Sequence changes in a minibinder against a sigma-70 family RNA polymerase sigma factor

The surface covered by the binder lies on a sigma-70 family RNA polymerase sigma factor from an Omnitrophica bacterium, a member of the protein family that directs RNA polymerase to promoters. It is formed by several helices and the loops beside them, and it combines a greasy patch, a polar stretch and a pair of arginines. The binder is a minibinder of 75 residues that meets this surface with two helices. All structures and binding outcomes described here were computed, and none was measured.

Target sequence: MEDASREELFRAWIEDYGGVISKIVRAYTFNRQDEDDLFQEVALQLWMSIPAFEGRSKPSTWIYKVALNTAFVWKRKEGKHPKETDASAVENEIDGMGLTPARAAENREDLDWLYEELRKLNKVNRSILLLYLEDLSYREMGEILGLSETNVGARLSRLKSRLADEYARRAK

Starting design: MTAREKRRIQLLKDIDDFNPAIDALVKEKDDFLDKGYKEGAYTLEETEAGKASFDARLDYLLDLQNGKLEALWAL

A model of the two together, with the target as the first chain:
């Protein structure tokens, strides 16, 4: 593959799917520095993967697969547990917004809750929920994760029930 | 065959070996719930208790399979 074509494809992937990559890496990290580091690792793996990409699958499916595989095996250095919460990342999100304080607080609280629940899931179920939130079909999820449609459906049914229970407890 | 490839093949087999039990349990749960909710074969309390029992058993099998999937994805 020519380097110019590879660069154009890579730039398009980052431009078109950077938001999705960010959602994935956020679910696997606890602070902005690790988020940025993992994002860079995903970008590297996507670049490395282009020669193997044959164009027969959708770019989105390929990118989900590479991003999830990269996040799944990514490891922080030992002893680098987040002693700080996501508060520093959340604080930065508030500063530049034109939202009202009440609206900003609600949006952040809901996002923080969702990512907290995602981080409680084992990595397989976290990946399933992330893909479901991107409106992928059960067949597409199974293709990405190496699971049957029945298995994906069973897992989603259990995840939805768990999330509904957790949400009800929070509203009390 | 490399050790990594041999381990990958074994993990794929281990993962697949869970599927018949998972599929059977899903079908049994669906049949039970149809009888309870649609046909009135059980009280509401009995139906909900059975549902919780099926869900706990399903969670157990899926969690065991998750261990194999995580090992596979780490290769």
């Amino acid at each position: 593959m020519e380097d110019a074509s590879r660069e154009e494809l890579f730039r398009a992937w980052i431009e078109d799917y950077g938001g999705v990559i960010s959602k994935i890496v956020r679910a696997y990290t606890f602070n902005r520095q690790d988020e940025d580091d993992l994002f860079q690792e995903v970008a590297l793996q996507l670049w490395m993967s282009i020669p193997a990409f044959e164009g027969r699958s959708k770019p989105s499916t390929w990118i989900y697969k590479v991003a999830l595989n990269t996040a799944f095996v990514w490891k922080r250095k030992e002893g680098k547990h987040p002693k700080e919460t996501d508060a520093s990342a959340v604080e930065n999100e508030i500063d530049g917004m034109g939202l009202t304080p009440a609206r900003a607080a609600e949006n952040r609280e809901d996002l923080d809750w969702l990512y907290e629940e995602l981080r409680k899931l084992n990595k397989v179920n976290r990946s399933i929920l992330l893909l479901y939130l991107e409106d992928l079909s059960y067949r597409e999820m199974g293709e990405i994760l190496g699971l049957s449609e029945t298995n994906v459906g069973a897992r989603l049914s259990r995840l939805k029930s768990r999330l509904a229970d957790e949400y009800a407890r929070r509203a009390k | 065959m490399t050790a990594r490839e041999k381990r990958r093949i074994q993990l794929l087999k281990d993962i697949d070996d869970f599927n018949p039990a998972i599929d059977a349990l899903v079908k049994e749960k669906d049949d039970f719930l149809d009888k309870g909710y649609k046909e009135g074969a059980y009280t509401l309390e009995e139906t909900e208790a059975g549902k919780a029992s099926f869900d706990a058993r399903l969670d157990y099998l899926l969690d065991l399979q998750n261990g194999k999937l995580e090992a596979l994805w780490a290769l």

On the target, F72, V73, V124 and L145 supplied most of the greasy patch, with L147 close by in a loop. S148, T150 and N151 made up the polar stretch, and R155 and R158 carried the positive charge. In the starting design, helix 2 of the binder did most of the work. W73 packed against F72, V124, S127 and L145, while L69 covered V124 and L147. Q65 hydrogen-bonded to N151 and R155, L62 packed on R155, and D55 and D59 formed salt bridges with R158. From helix 1, N19 hydrogen-bonded to N151. This design served as the first reference.

The first round introduced N19->S/D59->M/L62->F, and the product is expected to be a weaker binder than the reference. In helix 1, N19 had been hydrogen-bonded to the target's N151, whereas S19 only grazed S148. In helix 2, D59 gave up its salt bridge with R158, and M59 merely packed against that arginine. F62 reached A154 as well as R155, but D55 and L58 no longer packed on R158. The exchange of a charged partner for a neutral one beside R158 may have contributed, although the three substitutions cannot be separated. The starting design remained the reference.

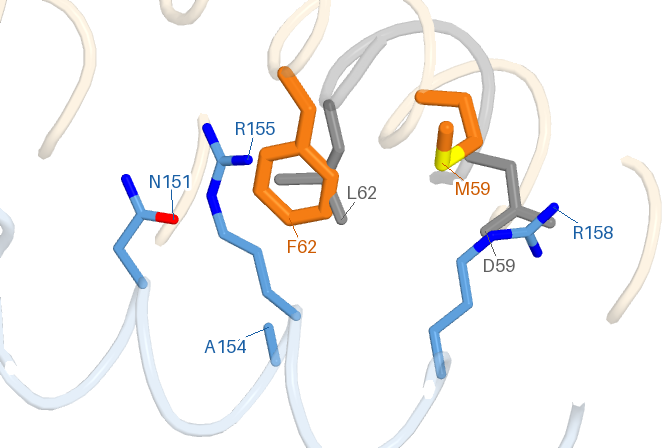
Close-up of L62->F and D59->M near target residues N151, A154, R155 and R158, with the old side chain in gray, the new one in orange and the target in blue. These views use one predicted model apiece and draw its polar contacts as dashes; the description keeps to bonds found in a majority of the models.

In the second round the reference received D55->S/L62->I/E70->Q, all in helix 2, and the variant is expected to be a much weaker binder. Before the change, D55 packed on R158 and paired with its charge, L62 lay on R155, and E70 rested against F72. Afterwards the model could not place the interface with confidence, so no new contacts can be described. Serine carries no charge to offer R158, which may be part of the reason, but the shares of the three substitutions are unknown. The reference was kept.

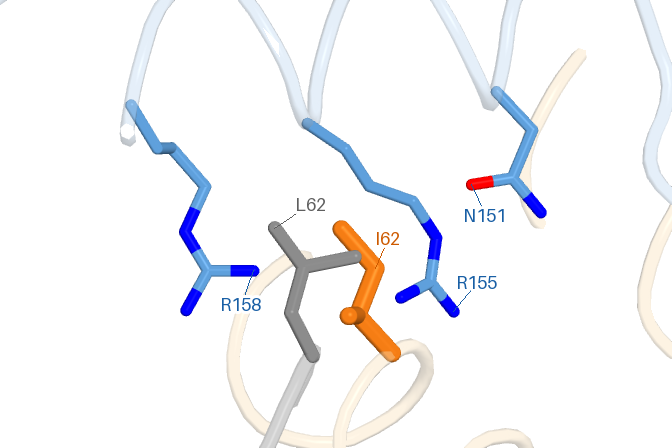
Close-up of L62->I with target residues N151, R155 and R158.

The third round combined I22->L/E70->I/W73->I, and this version too is expected to be a much weaker binder than the reference. I22, in helix 1, had only a marginal contact with N151. E70 and W73 sat near the end of helix 2, both against F72, with W73 also spanning V124, S127 and L145. The variant had no reliably predicted interface. Isoleucine is smaller than tryptophan and has no aromatic ring, so it probably covered less of the greasy patch, though the other two changes may also have mattered. The starting design stayed in place.

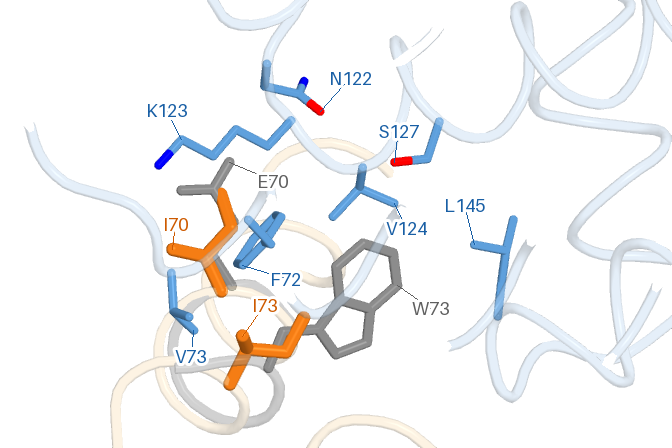
Close-up of W73->I and E70->I, with the variant laid onto the earlier design's pose, showing target residues F72, V73, N122, K123, V124, S127 and L145.

The fourth round tested W73->T alone, and the result is expected to be a weaker binder. T73 kept its packing on F72 but lost V124, S127 and L145. Nearby in helix 2, N66 lost its contacts with V124 and R155, and L69 no longer reached L147. Helix 1 gained something in return: N19 packed on S148, I22 packed on N151, and D23 hydrogen-bonded to S148. These gains evidently did not compensate in the prediction, plausibly because a small, partly polar side chain is a poor substitute for a broad aromatic one on this patch. W73 was retained.

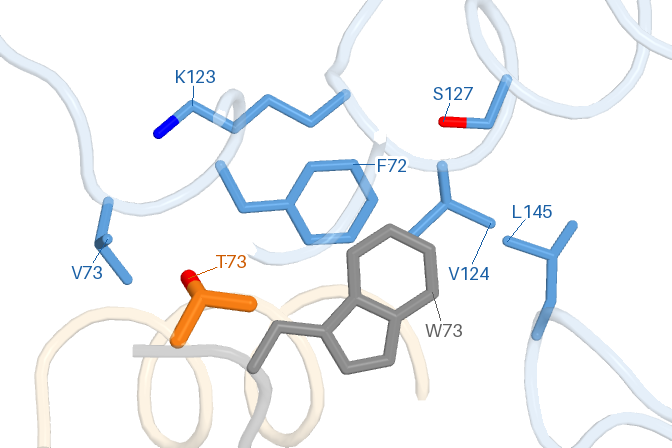
Close-up of W73->T with target residues F72, V73, K123, V124, S127 and L145.

N19->F/E70->Y/W73->L made up the fifth round, and the variant is expected to be a much weaker binder than the reference. The substitutions touched both helices, replacing the polar N19 beside N151, the acidic E70 beside F72, and W73 over the greasy patch. No dependable arrangement of the new side chains was predicted. Phenylalanine cannot hydrogen-bond to N151 through its side chain as asparagine had done, which may have counted against it, but the result belongs to the group as a whole. The reference did not change.

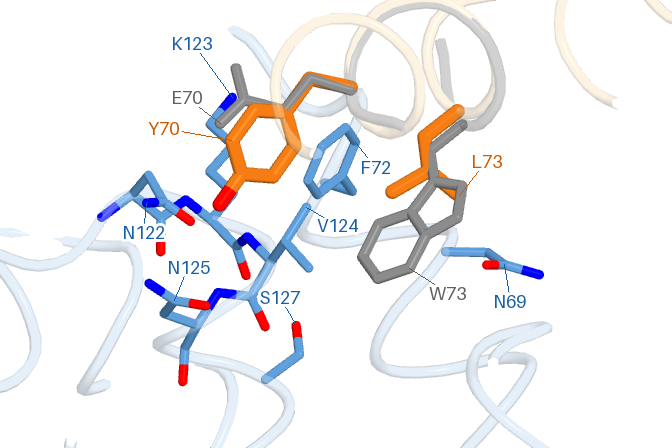
Close-up of W73->L and E70->Y, with the variant laid onto the earlier design's pose, showing target residues N69, F72, N122, K123, V124, N125 and S127.

The sixth round made the single substitution Q65->D in the middle of helix 2, and the outcome is expected to be a much weaker binder. Q65 had hydrogen-bonded to both N151 and R155, and the model gave no trustworthy contacts for D65. An acid near R155 might have seemed favorable on charge alone. Aspartate is shorter than glutamine, however, and perhaps could not serve both partners. Q65 therefore stayed in the reference.

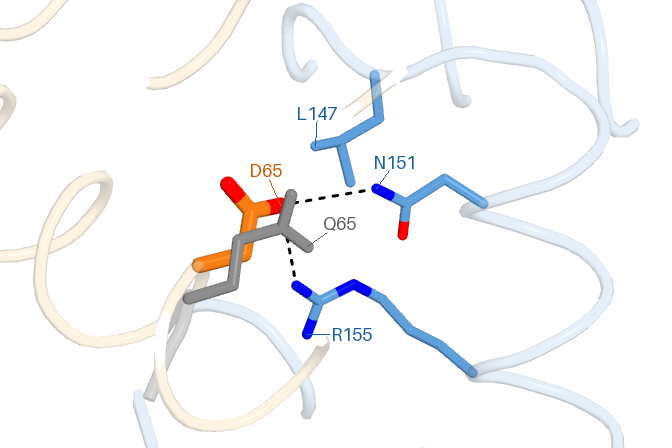
Close-up of Q65->D with target residues L147, N151 and R155.

In the seventh round, N19->S/L62->Y/N66->W was applied to the reference, and the variant is expected to be a much weaker binder. N19 had bonded to N151, L62 had packed on R155, and N66 had packed on V124 while hydrogen-bonding to R155. The altered interface could not be modelled confidently. Tryptophan is far bulkier than asparagine and may have crowded position 66, but the contacts do not show which substitution did the damage. The starting design was carried on.

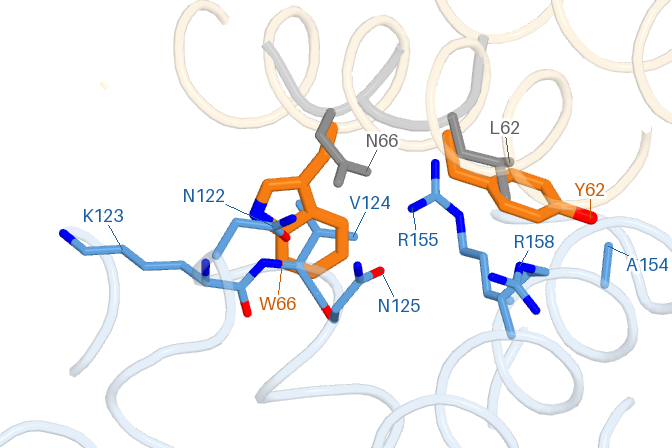
Close-up of N66->W and L62->Y, with the variant laid onto the earlier design's pose, showing target residues N122, K123, V124, N125, A154, R155 and R158.

The eighth round brought together D55->A/E70->W/A74->S in helix 2, and its product is expected to be a much weaker binder than the reference. D55 lost the acid that had paired with R158. E70 had packed on F72, and A74 had made only slight contact with F72 and V73. The model again left the new contacts uncertain. The missing negative charge opposite R158 is one possible cause, but it was not tested separately. The reference stood.

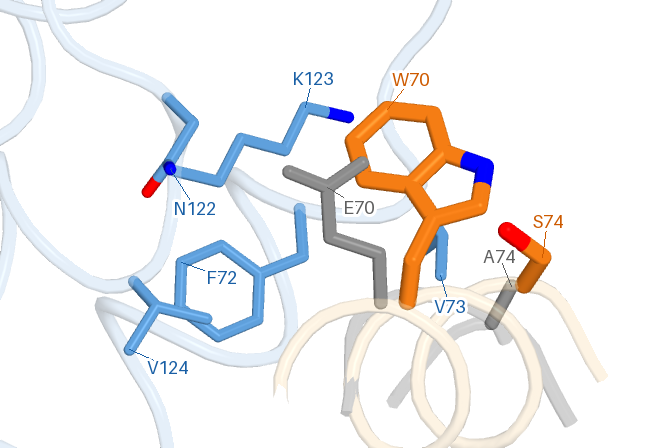
Close-up of E70->W and A74->S with target residues F72, V73, N122, K123 and V124.

The ninth round changed one residue in helix 2, L62->W, and the result is expected to be a stronger binder. L62 had packed only on R155, whereas W62 packed on A154, R155 and R158 and hydrogen-bonded to N151. In helix 1, N19 gained packing on L147 and S148, and I22 gained packing on N151. The costs were L58's contact with R158 and L69's with L147. The large aromatic side chain, which can also form a hydrogen bond, probably suited this mixture of arginine and polar surface. The design carrying W62 became the new reference.

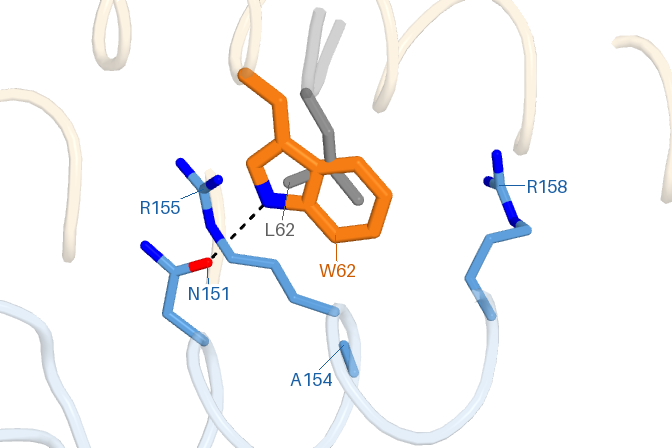
Close-up of L62->W with target residues N151, A154, R155 and R158.

The tenth round placed D23->Y/K29->Y/L69->Y on the W62 design, and the variant is expected to be a much weaker binder than this reference. D23 had hydrogen-bonded to S148 and packed on T150, K29 had sat near the like-charged R158, and L69 had packed on V124. None of the three tyrosines was placed with confidence. Tyrosine is much larger than aspartate and may have fitted poorly beside S148 and T150, yet the effects cannot be divided among the positions. The W62 design remained the reference.

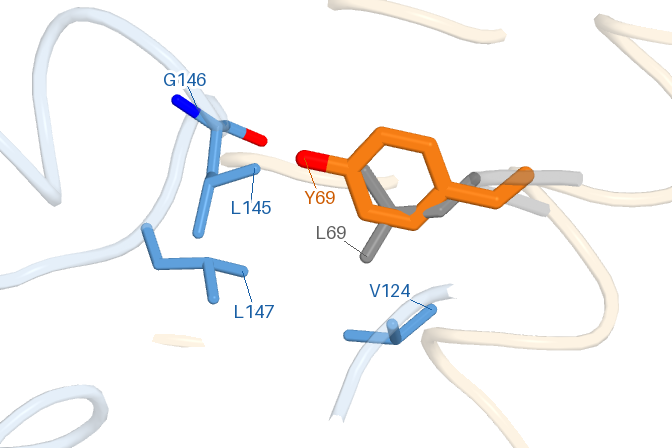
Close-up of L69->Y, with the variant laid onto the earlier design's pose, showing target residues V124, L145, G146 and L147.

In the eleventh round D23->N was made by itself in helix 1, and the outcome is expected to be a much weaker binder. N23 lost the hydrogen bond to S148 and kept only a faint contact with T150. N19 no longer packed on L147 or S148, and I22 came away from N151, while L69 regained L147. The contacts show helix 1 loosening, but they do not explain why so modest a substitution, which removes a charge and little else, had so large an effect. D23 was kept.

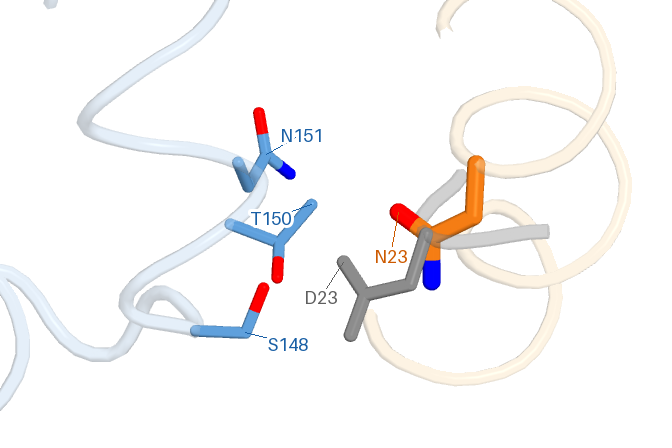
Close-up of D23->N with target residues S148, T150 and N151.

The twelfth round tested V26->T in helix 1, and this variant is expected to be a much weaker binder than the reference. V26 had packed on T150 and A154, and T26 kept only A154. As in the previous round, N19 lost L147 and S148, I22 lost N151, and L69 gained L147. Valine and threonine are similar in size, so the added polarity is the likelier problem at this contact. V26 stayed.

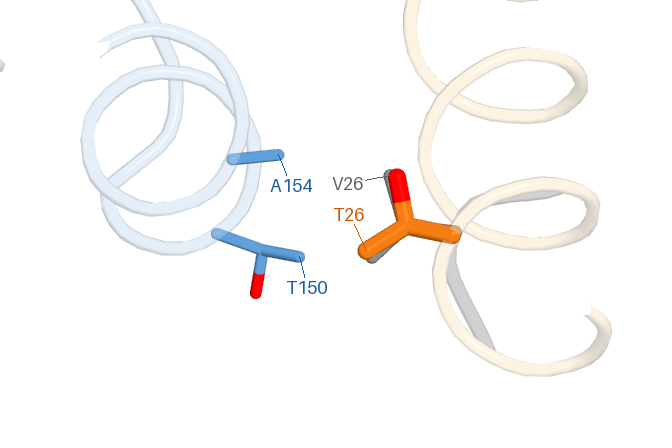
Close-up of V26->T with target residues T150 and A154.

The thirteenth round replaced one acid with another, E39->D, and the product is expected to bind about as well as the reference. Position 39 had no steady contact with the target before or after the change. The negative charge was preserved and only the side chain's length differed, which fits the absence of an effect. The substitution was not carried forward.

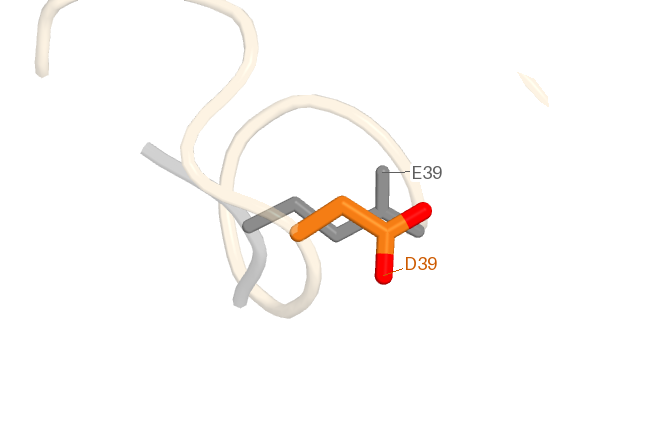
Close-up of E39->D, where no target residue is close enough to be drawn.

The fourteenth round joined A3->E/D23->N/L69->F, and the combination is expected to be a stronger binder than the W62 design. E3 made no steady contact with the target. N23 kept both the hydrogen bond to S148 and the packing on T150 that D23 had made, unlike the same substitution on its own. F69 packed on V124 and L147, where L69 had held only V124, and W73 gained V73, although N66 lost V124. The larger aromatic ring at position 69 may have helped to cover the greasy patch, but the improvement belongs to the three substitutions together. All three were carried forward alongside W62.

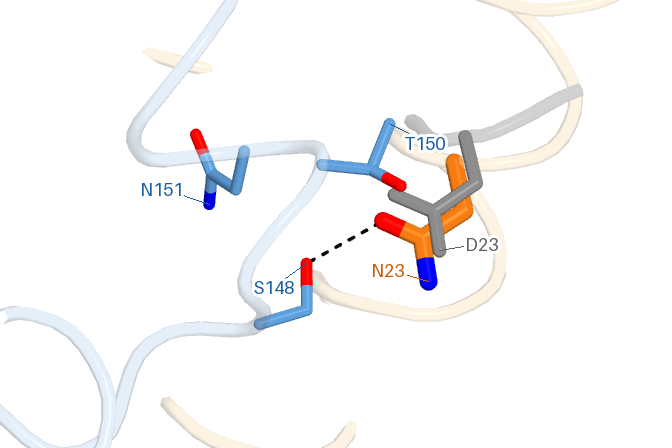
Close-up of D23->N with target residues S148, T150 and N151.

The fifteenth round applied N19->H/V26->T/D59->V to the new reference, and the variant is expected to be a much weaker binder. N19 had packed on L147 and S148 and hydrogen-bonded to N151 and to the backbone of S148. V26 had covered T150 and A154, and D59 had paired with R158. The model did not settle on a reliable interface for the variant. Valine cannot supply the negative charge lost from position 59, a plausible contribution among three. The reference was unchanged.

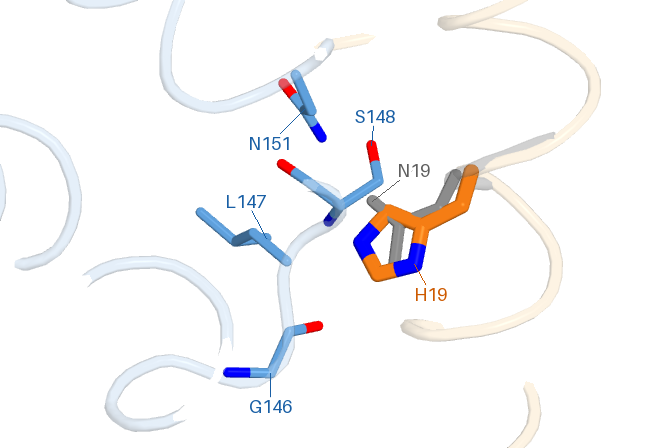
Close-up of N19->H, with the variant laid onto the earlier design's pose, showing target residues G146, L147, S148 and N151.

N23->K/V26->I/L58->I formed the sixteenth round, and the result is expected to be a much weaker binder than the reference. N23 had hydrogen-bonded to S148 and packed on T150, V26 had packed on T150 and A154, and L58 had only brushed R158. The new contacts could not be assigned with confidence. Lysine is longer than asparagine and positively charged, so it may have suited the site by S148 less well, but no single change can be blamed. N23, V26 and L58 were retained.

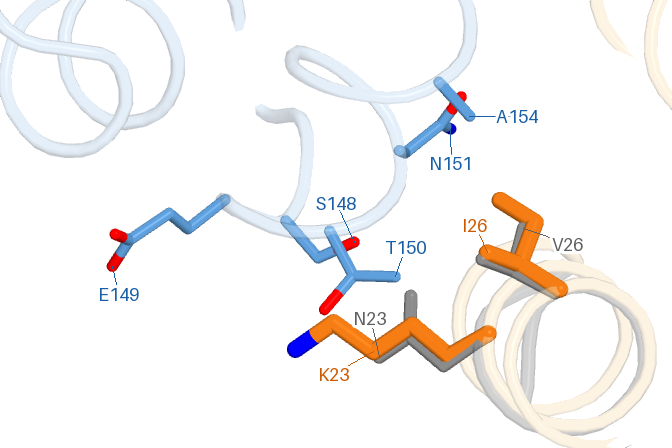
Close-up of N23->K and V26->I, with the variant laid onto the earlier design's pose, showing target residues S148, E149, T150, N151 and A154.

The seventeenth round made D59->F alone in helix 2, and the outcome is expected to be a much weaker binder. D59 had formed a salt bridge with R158, and F59 had no confidently predicted contact in its place. Phenylalanine has no charge with which to answer the arginine, which probably accounts for at least part of the loss. D59 was kept.

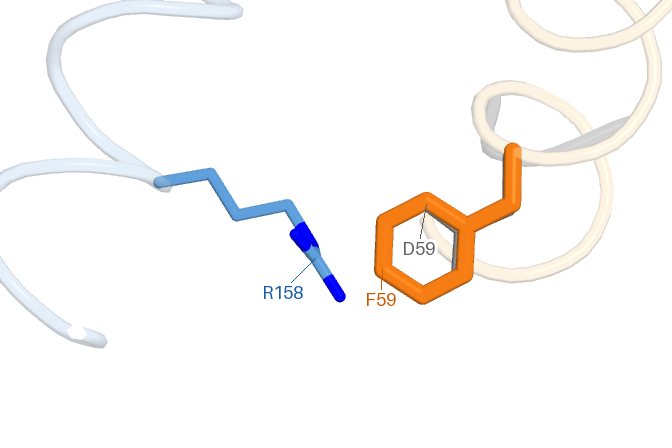
Close-up of D59->F with target residue R158.

The best design overall was therefore the one from the fourteenth round, which carried A3->E, D23->N, L62->W and L69->F relative to the start. It is expected to be a much stronger binder than the starting design, and its interface was predicted with confidence.

Final design: MTEREKRRIQLLKDIDDFNPAINALVKEKDDFLDKGYKEGAYTLEETEAGKASFDARLDYLWDLQNGKFEALWAL

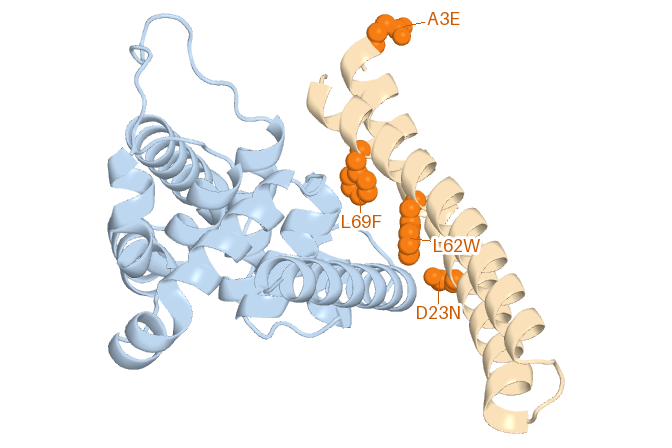
The whole final complex, with the target in pale blue, the binder in pale orange and the side chains that differ from the start as orange spheres.

Taken together, the predictions favor a binder that meets each part of this target with a different chemistry. Against the greasy patch around F72, V73 and V124, they favor a broad aromatic side chain at position 73: threonine alone was predicted to weaken binding, and the variants containing isoleucine or leucine fared worse still, though in company. Phenylalanine at 69 was part of a favorable combination and tyrosine part of an unfavorable one, so the preference there is tentative. Beside N151, A154 and the two arginines, tryptophan at 62 has the clearest support, since it was tested alone.

For R158, the predictions favor an acid at 59, where phenylalanine alone was costly, and probably one at 55, where the neutral replacements came only in groups. Q65 is best left as glutamine to serve N151 and R155, and aspartate is to be avoided there. Along S148 and T150, helix 1 appears to need a small nonpolar residue at 26, with threonine disfavored, and a compact polar one at 23. Whether that should be aspartate or asparagine seems to depend on the surrounding sequence. Asparagine at 19 made useful polar contacts, but its replacements were never tested alone, and the same doubt covers positions 66 and 70. Position 39, away from the target, tolerated a conservative change.